# Shaping a nanobody against an anti-sigma factor antagonist

A helical surface that mixes hydrophobic side chains with polar and charged groups poses a chemical problem: a binder must cover the greasy parts without leaving polar atoms stripped of water and unpaired. Here that surface belongs to an anti-sigma factor antagonist from an Acidobacteriota bacterium, and the binder is a nanobody.

Target sequence, possibly one domain of the protein: MRIKQRTSGPVVILDLDGRMTRNDGFGTVKAAVAPLLKQGHSQLLLNMANVTYMDSTGIGELVSVFITTRNNHGKLKLVNLTDRMRELFEVAKLVHVFEVFDDEADALQSF

Starting nanobody: EVQLVESGGGVVQPGGSLRLSCVASRIPLGPLIMAWYRQTPGNQRDWLATIYIGGFSVYADSVKGRFTVSRDNAKNTVYLQMNSLRPEDTALYYCRDEDFRYWGQGTLVTVSS

Modelled complex:
Amino acid sequence: MRIKQRTSGPVVILDLDGRMTRNDGFGTVKAAVAPLLKQGHSQLLLNMANVTYMDSTGIGELVSVFITTRNNHGKLKLVNLTDRMRELFEVAKLVHVFEVFDDEADALQSF
Amino acid sequence: EVQLVESGGGVVQPGGSLRLSCVASRIPLGPLIMAWYRQTPGNQRDWLATIYIGGFSVYADSVKGRFTVSRDNAKNTVYLQMNSLRPEDTALYYCRDEDFRYWGQGTLVTVSS
């Protein structure tokens, strides 16, 4: 898992690239988000366009990052799920956890 | 090989409470996403609740605020606490392992006056 950071106004955008699994990429998203929350960033957008796979450990990390953001009075939203990840999100009921957008401009306006 | 066994079903009056248990054998539940479903006669199984690794949980709108899923990894058990039960909650209740997709055999809950 590699992460590139960019901003759009008050929103910090994290471009995720790779896998979120027990054996690959675990802890990377948490490590990127934690400093941003400590620095007072409260509007986080995860770009999922290049996330190719997640297992239950990766799902647990993503849910944990959402909870930590909420507990720090922030909002974390997702954009650009692949068709494969959209199917996984439906099966794992992650649409009940996350706000997911198909377009970055729409996601940015929702904050 | 892997078995999920639900228990705790029974007959209860409207407004009553029950706690269902789901015990696994031959697989640790701790690293798994677990869920509860129910099935009424003539219908497909309906999703009720999911509990993620770390303990966070989500619920179907029909049970939100009345049902609580929890887990005790030391006992290899997932629970469904059901409060404020209604006649429409009458169903066969199943736990499910969302990683390997095993089902239990179900436990019957009847809510009747």

Numbering runs sequentially along each chain and follows no antibody scheme. All structures and changes in binding are computed predictions, with nothing measured. Each round makes one or more replacements in the incumbent, the best design so far.

## Round 1: F56L

Problem: What happens when leucine replaces this aromatic ring in the binder's CDR2 loop?

Solution: The modelled interaction gets weaker, and F56 stays. Both side chains rest against target V63, I67 and V97, so the smaller leucine probably covers the same hydrophobic patch less fully.

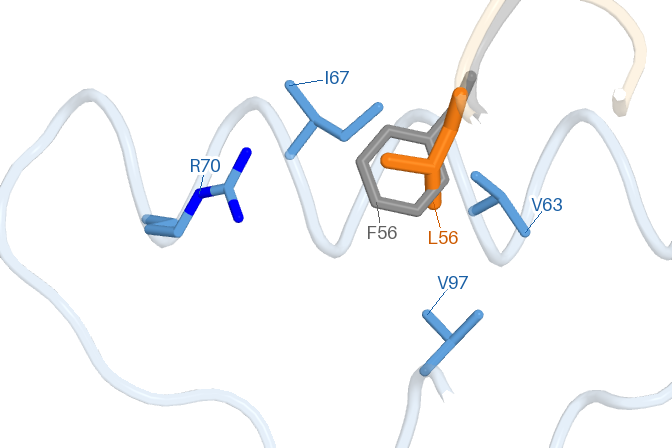
F56L near target V63, I67 and V97, with the old side chain gray, the new one orange and target residues blue. Here and below, any dashes link polar atoms that lie close in one sampled model; the text counts only contacts that most of the models share.

## Round 2: Y52F

Problem: How does removing the hydroxyl from CDR2's Y52 affect the design?

Solution: Predicted binding is far weaker, so Y52 remains. Tyrosine lies against target I59, L94 and V97 and hydrogen-bonds to the backbone of A92 and K93. Phenylalanine cannot supply those bonds, a plausible cause, although the variant has no reliable pose to inspect.

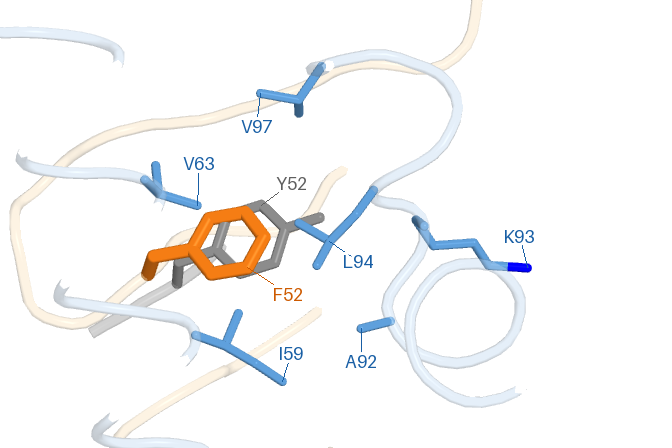
Y52F beside target I59, A92, K93, L94 and V97.

## Round 3: E98L

Problem: What follows from exchanging a CDR3 glutamate for leucine?

Solution: The modelled interaction gets stronger, and E98L joins the incumbent. Glutamate has no lasting target contact, whereas leucine meets target V91 and A92. These nonpolar side chains likely suit a hydrocarbon neighbour better than a charged one.

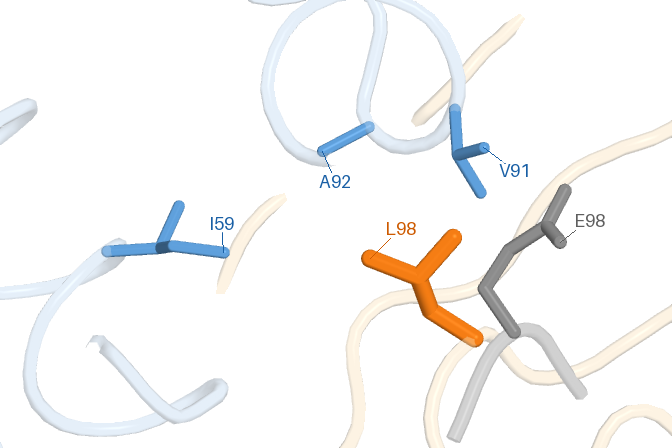
E98L near target I59, V91 and A92.

## Round 4: D99E and R101G

Problem: CDR3 gains a longer acid and loses an arginine. What is the net effect?

Solution: Computed binding stays about the same, and neither replacement is kept. In the incumbent, neither position steadily touches the target, and G101 adds no contact. E99 forms a salt bridge with target R22 and a hydrogen bond to S56, but also approaches the negative D55. Repulsion may cancel the gain.

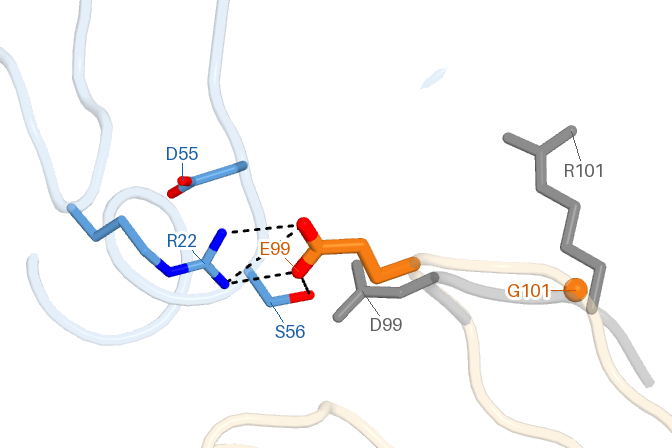
D99E and R101G with target R22, D55 and S56.

## Round 5: T50S, Y52M, I53L and Y59V

Problem: How does the design respond to these CDR2 replacements, which remove two aromatic rings?

Solution: The modelled interaction becomes much weaker, and the incumbent stands. With no dependable pose, the new contacts are unknown. Binder T50 and Y59 only graze the target and I53 meets target S56, so losing the well-connected Y52 is the likeliest cause, though it is not isolated.

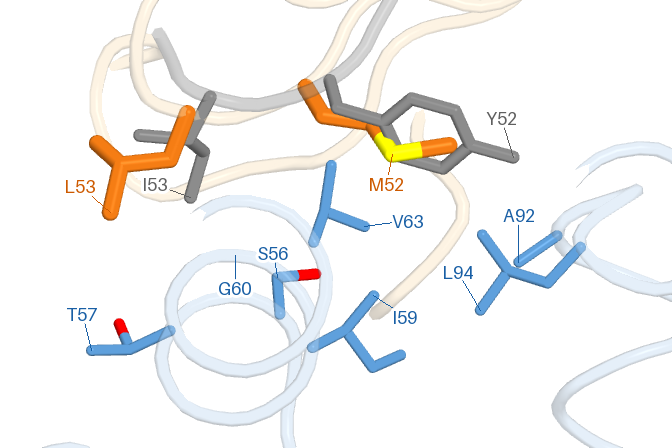
Y52M and I53L near target S56, I59, V63, A92 and L94.

## Round 6: Y52F

Problem: What does phenylalanine at 52 do now that the binder carries L98?

Solution: Again the predicted interaction is far weaker, and tyrosine stays. This time a pose is available: the ring still meets target I59, V63, L94 and V97, but the backbone bonds to A92 and K93 vanish. A new bond from binder D99 to the target's S56 backbone does not compensate, which points to the hydroxyl's importance.

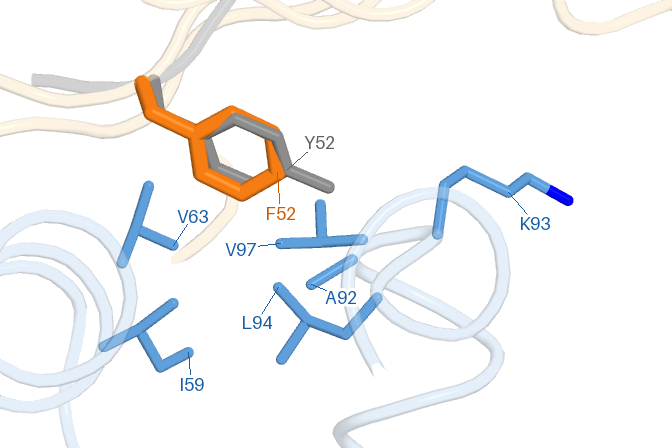
Y52F among target I59, V63, A92, K93, L94 and V97.

## Round 7: Y52H and L98M

Problem: How does histidine in CDR2 fare alongside methionine in CDR3?

Solution: The pair greatly weakens the modelled interaction and is dropped. H52 keeps only the backbone bond to target A92 and contact with L94. M98 leaves target V91 and touches D55, S56, I59 and A92.

Other contacts shift too. Binder I33, I53 and V58 gain some, but W47 and V58 lose target H96, and F56 loses target I67. The smaller, more polar ring may seat the binder differently, although methionine could contribute.

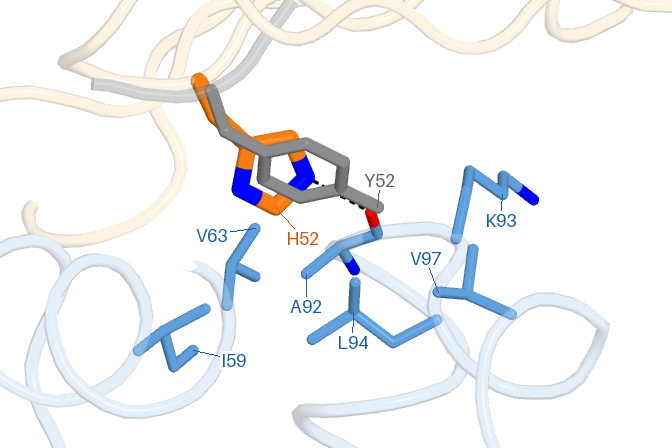
Y52H beside target I59, V63, A92, K93 and L94.

## Round 8: I53T

Problem: What changes when CDR2's I53 becomes a smaller, polar threonine?

Solution: The modelled interaction is essentially unchanged, so the incumbent keeps I53. Isoleucine rests on target S56, while threonine only brushes S56 and G60. Hydrophobic bulk here seems to contribute little.

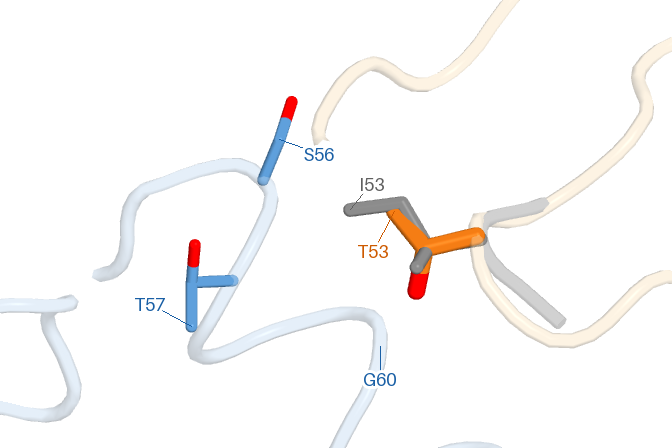
I53T near target S56, T57 and G60.

## Round 9: L32H, I53T, G54V and F56Y

Problem: What results from combining one CDR1 replacement with three in CDR2?

Solution: A stronger modelled interaction carries all four into the incumbent. V54 reaches target G60 and V63, where glycine has no steady contact. Y56 retains target V63, I67 and V97 and adds F66. H32 newly skims target S56, and T53 touches S56 and G60 lightly. Wider hydrophobic coverage by V54 and Y56 is a reasonable explanation, but no single replacement can be credited.

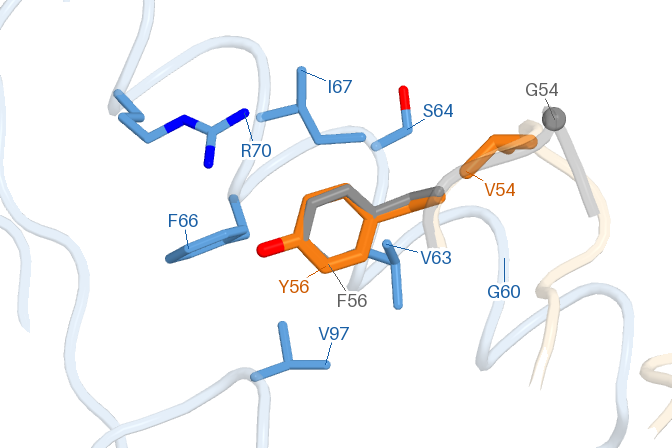
F56Y and G54V with target G60, V63, F66, I67 and V97.

## Round 10: T50S, Y52K, L98I and F100Y

Problem: What if lysine enters position 52 amid three conservative replacements in CDR2 and CDR3?

Solution: Predicted binding weakens sharply, and none is retained. The variant cannot be placed with confidence. Lysine would bring a charge to the hydrophobic target surface that Y52 covers, a probable penalty, though the other replacements may share the blame.

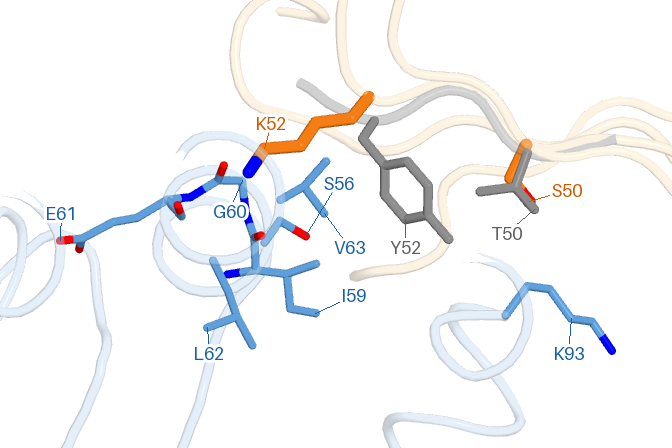
Y52K and T50S laid onto the earlier design's pose, near target I59, G60, V63 and K93.

## Round 11: Y52F, V58T, Y59A and F100V

Problem: How do three CDR2 replacements combine with a smaller side chain in CDR3?

Solution: The computed interaction is much weaker, leaving the incumbent in place. F52 keeps its hydrophobic partners but lacks the backbone bonds. T58 still meets target H96, A59 loses a faint contact with it, and position 100 remains uninvolved. Binder L98 also leaves target V91 and A92, while T53 and D99 engage target S56. Judging from round 6, the missing hydroxyl could be enough to explain the loss.

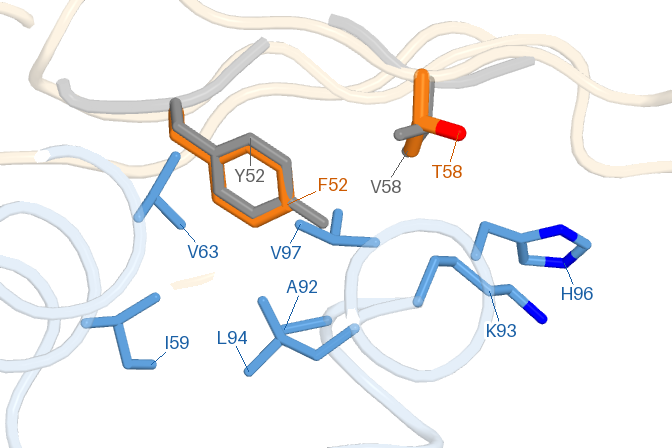
Y52F and V58T near target A92, K93, L94, H96 and V97.

## Round 12: T50S and T53I

Problem: In CDR2, what comes of trimming position 50 and restoring isoleucine at 53?

Solution: The modelled interaction gets weaker, so both threonines stay. T50 grazes target A92 and K93, but serine grazes only K93. Position 53 trades light contact with target S56 and G60 for packing against T57. Round 8's neutral result casts some suspicion on T50S, but these small shifts do not settle the cause.

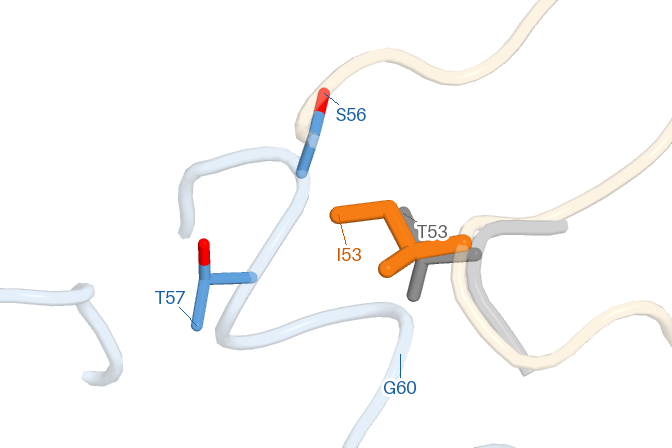
T53I beside target S56, T57 and G60.

## Round 13: S57G and R101G

Problem: What is the effect of placing a glycine in each of CDR2 and CDR3?

Solution: Together they strengthen the modelled interaction, giving a new incumbent. Neither position steadily contacts the target before or after, so direct contacts do not explain it. Elsewhere, binder T53 settles against target S56 and D99 hydrogen-bonds to it, while L98 loses target V91 and A92. Glycine's backbone freedom may let the loops adjust.

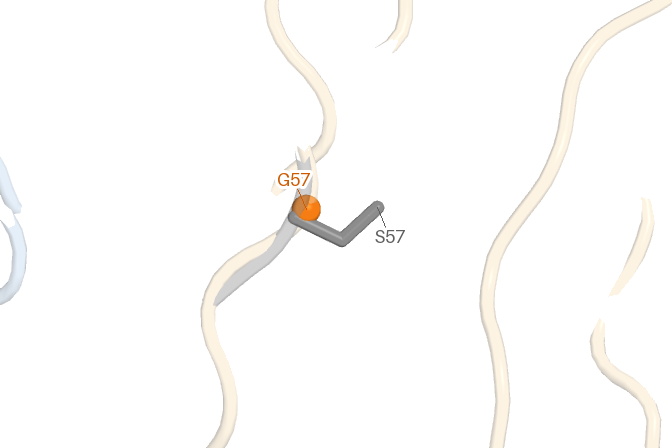
S57G, with no target residue close enough to be drawn.

## Round 14: Y52F and Y59M

Problem: How does phenylalanine at 52 behave with methionine farther along CDR2?

Solution: Predicted binding is weaker, and both tyrosines remain. M59, like Y59, only skims target H96. F52 keeps the hydrophobic contacts and adds packing against target A92, but loses the backbone bonds. That packing might explain why the penalty is milder than in earlier Y52F variants.

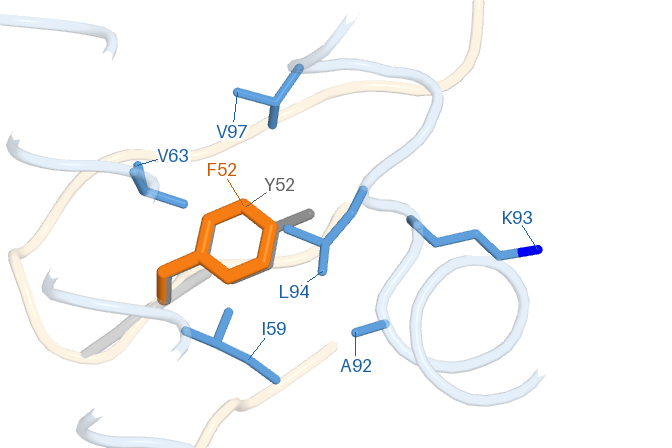
Y52F with target I59, V63, A92, K93, L94 and V97.

## Round 15: V54Y

Problem: What happens when a large aromatic side chain replaces CDR2's V54?

Solution: The modelled interaction weakens, and valine is retained. Both touch target G60, but tyrosine exchanges the hydrophobic V63 for the polar S64. Compact valine appears to fit this stretch of helix better.

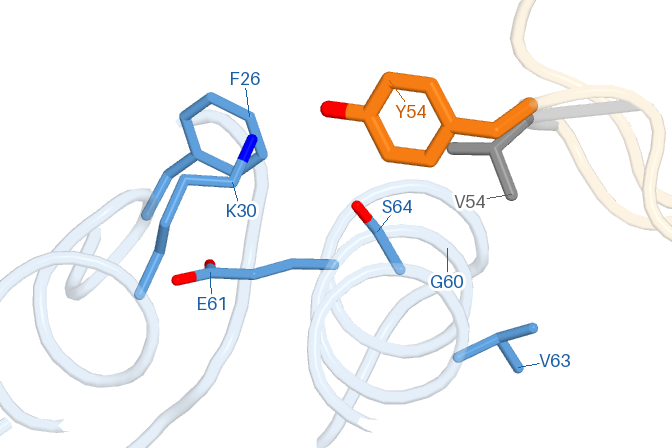
V54Y near target G60, E61, V63 and S64.

## Round 16: Y52M

Problem: How does flexible, hydrophobic methionine perform at 52 as the sole replacement?

Solution: The computed interaction is far weaker, so the incumbent holds. Methionine touches target V63 and L94 but gives up I59, V97 and the backbone bonds. Hydrophobicity alone seems insufficient here.

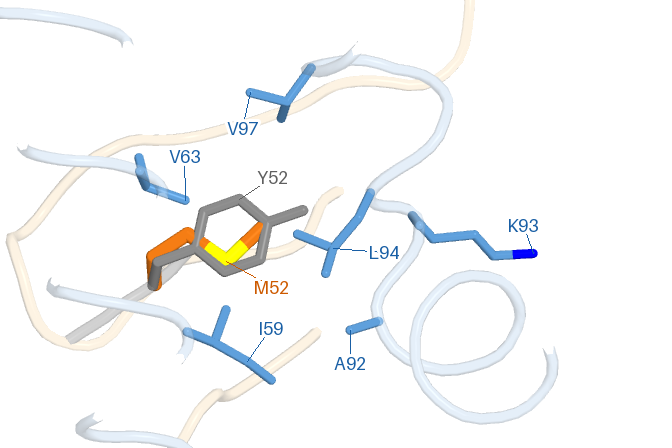
Y52M among target I59, V63, A92, K93, L94 and V97.

## Round 17: T50E, Y52S, Y56H and Y59F

Problem: What follows when CDR2 gains an acid and has three tyrosines replaced?

Solution: Modelled binding becomes much weaker, and the set is discarded. Binder T50 rests against target K93, but without a trustworthy pose there is no evidence that E50 forms a salt bridge there. Shrinking Y52 and Y56 probably removes much of the packing around target V63 and V97, though the effects cannot be separated.

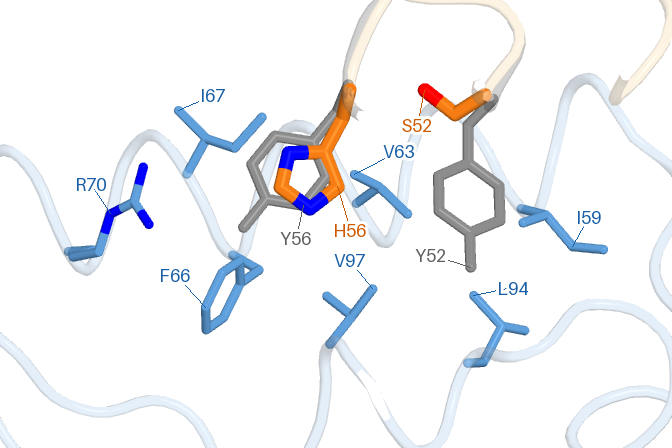
Y52S and Y56H laid onto the earlier design's pose, near target I59, V63, I67, L94 and V97.

## Round 18: I33V and Y56N

Problem: What do a shorter CDR1 side chain and an amide in CDR2 do together?

Solution: They make the predicted interaction far weaker, and neither is adopted. In the incumbent, I33 meets target S56 and I59, and Y56 covers target V63, I67 and V97. The variant yields no reliable pose. Small, polar asparagine seems poorly suited to that patch, and shortening I33 may add to the loss.

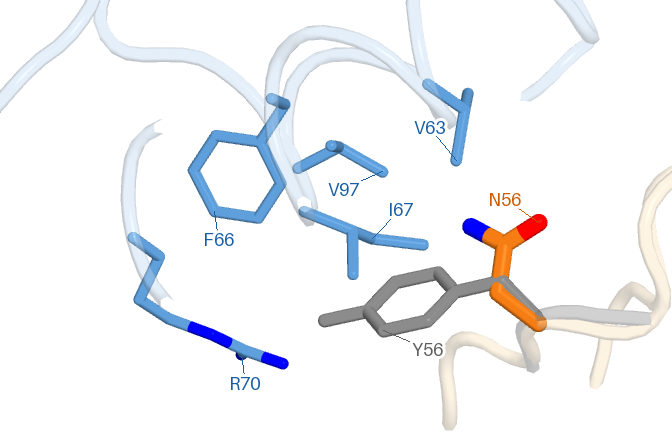
Y56N laid onto the earlier design's pose, near target V63, F66, I67 and V97.

## The resulting design

The best design comes from round 13 and carries L32H, I53T, G54V, F56Y, S57G, E98L and R101G. Its modelled interaction is far stronger than the starting nanobody's, and its interface is predicted with confidence.

Final sequence: EVQLVESGGGVVQPGGSLRLSCVASRIPLGPHIMAWYRQTPGNQRDWLATIYTVGYGVYADSVKGRFTVSRDNAKNTVYLQMNSLRPEDTALYYCRDLDFGYWGQGTLVTVSS

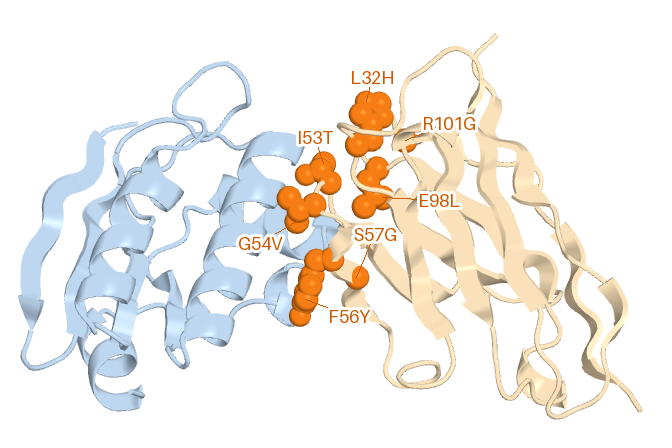
The whole final complex, with the target pale blue, the binder pale orange and side chains that differ from the start as orange spheres.

## What this target wants from a binder

Above all, the predictions favor tyrosine at binder position 52. Its ring covers target I59, V63, L94 and V97, while its hydroxyl bonds to the backbone of A92 and K93. They also favor a large aromatic residue at 56, over target V63, I67 and V97, and a compact hydrophobic one at 54, against target G60 and V63.

Around this core, binder I33, T53 and D99 meet target S56, while W47, T50 and V58 cover the region of target K93 and H96. Leucine is favored over glutamate at 98, although its contacts do not persist. The glycines at 57 and 101 are supported only as a pair.

The predictions argue against replacing Y52, even with phenylalanine, against shrinking position 56, and against a bulky ring at 54. A new salt bridge may also bring no gain when a like charge sits beside it.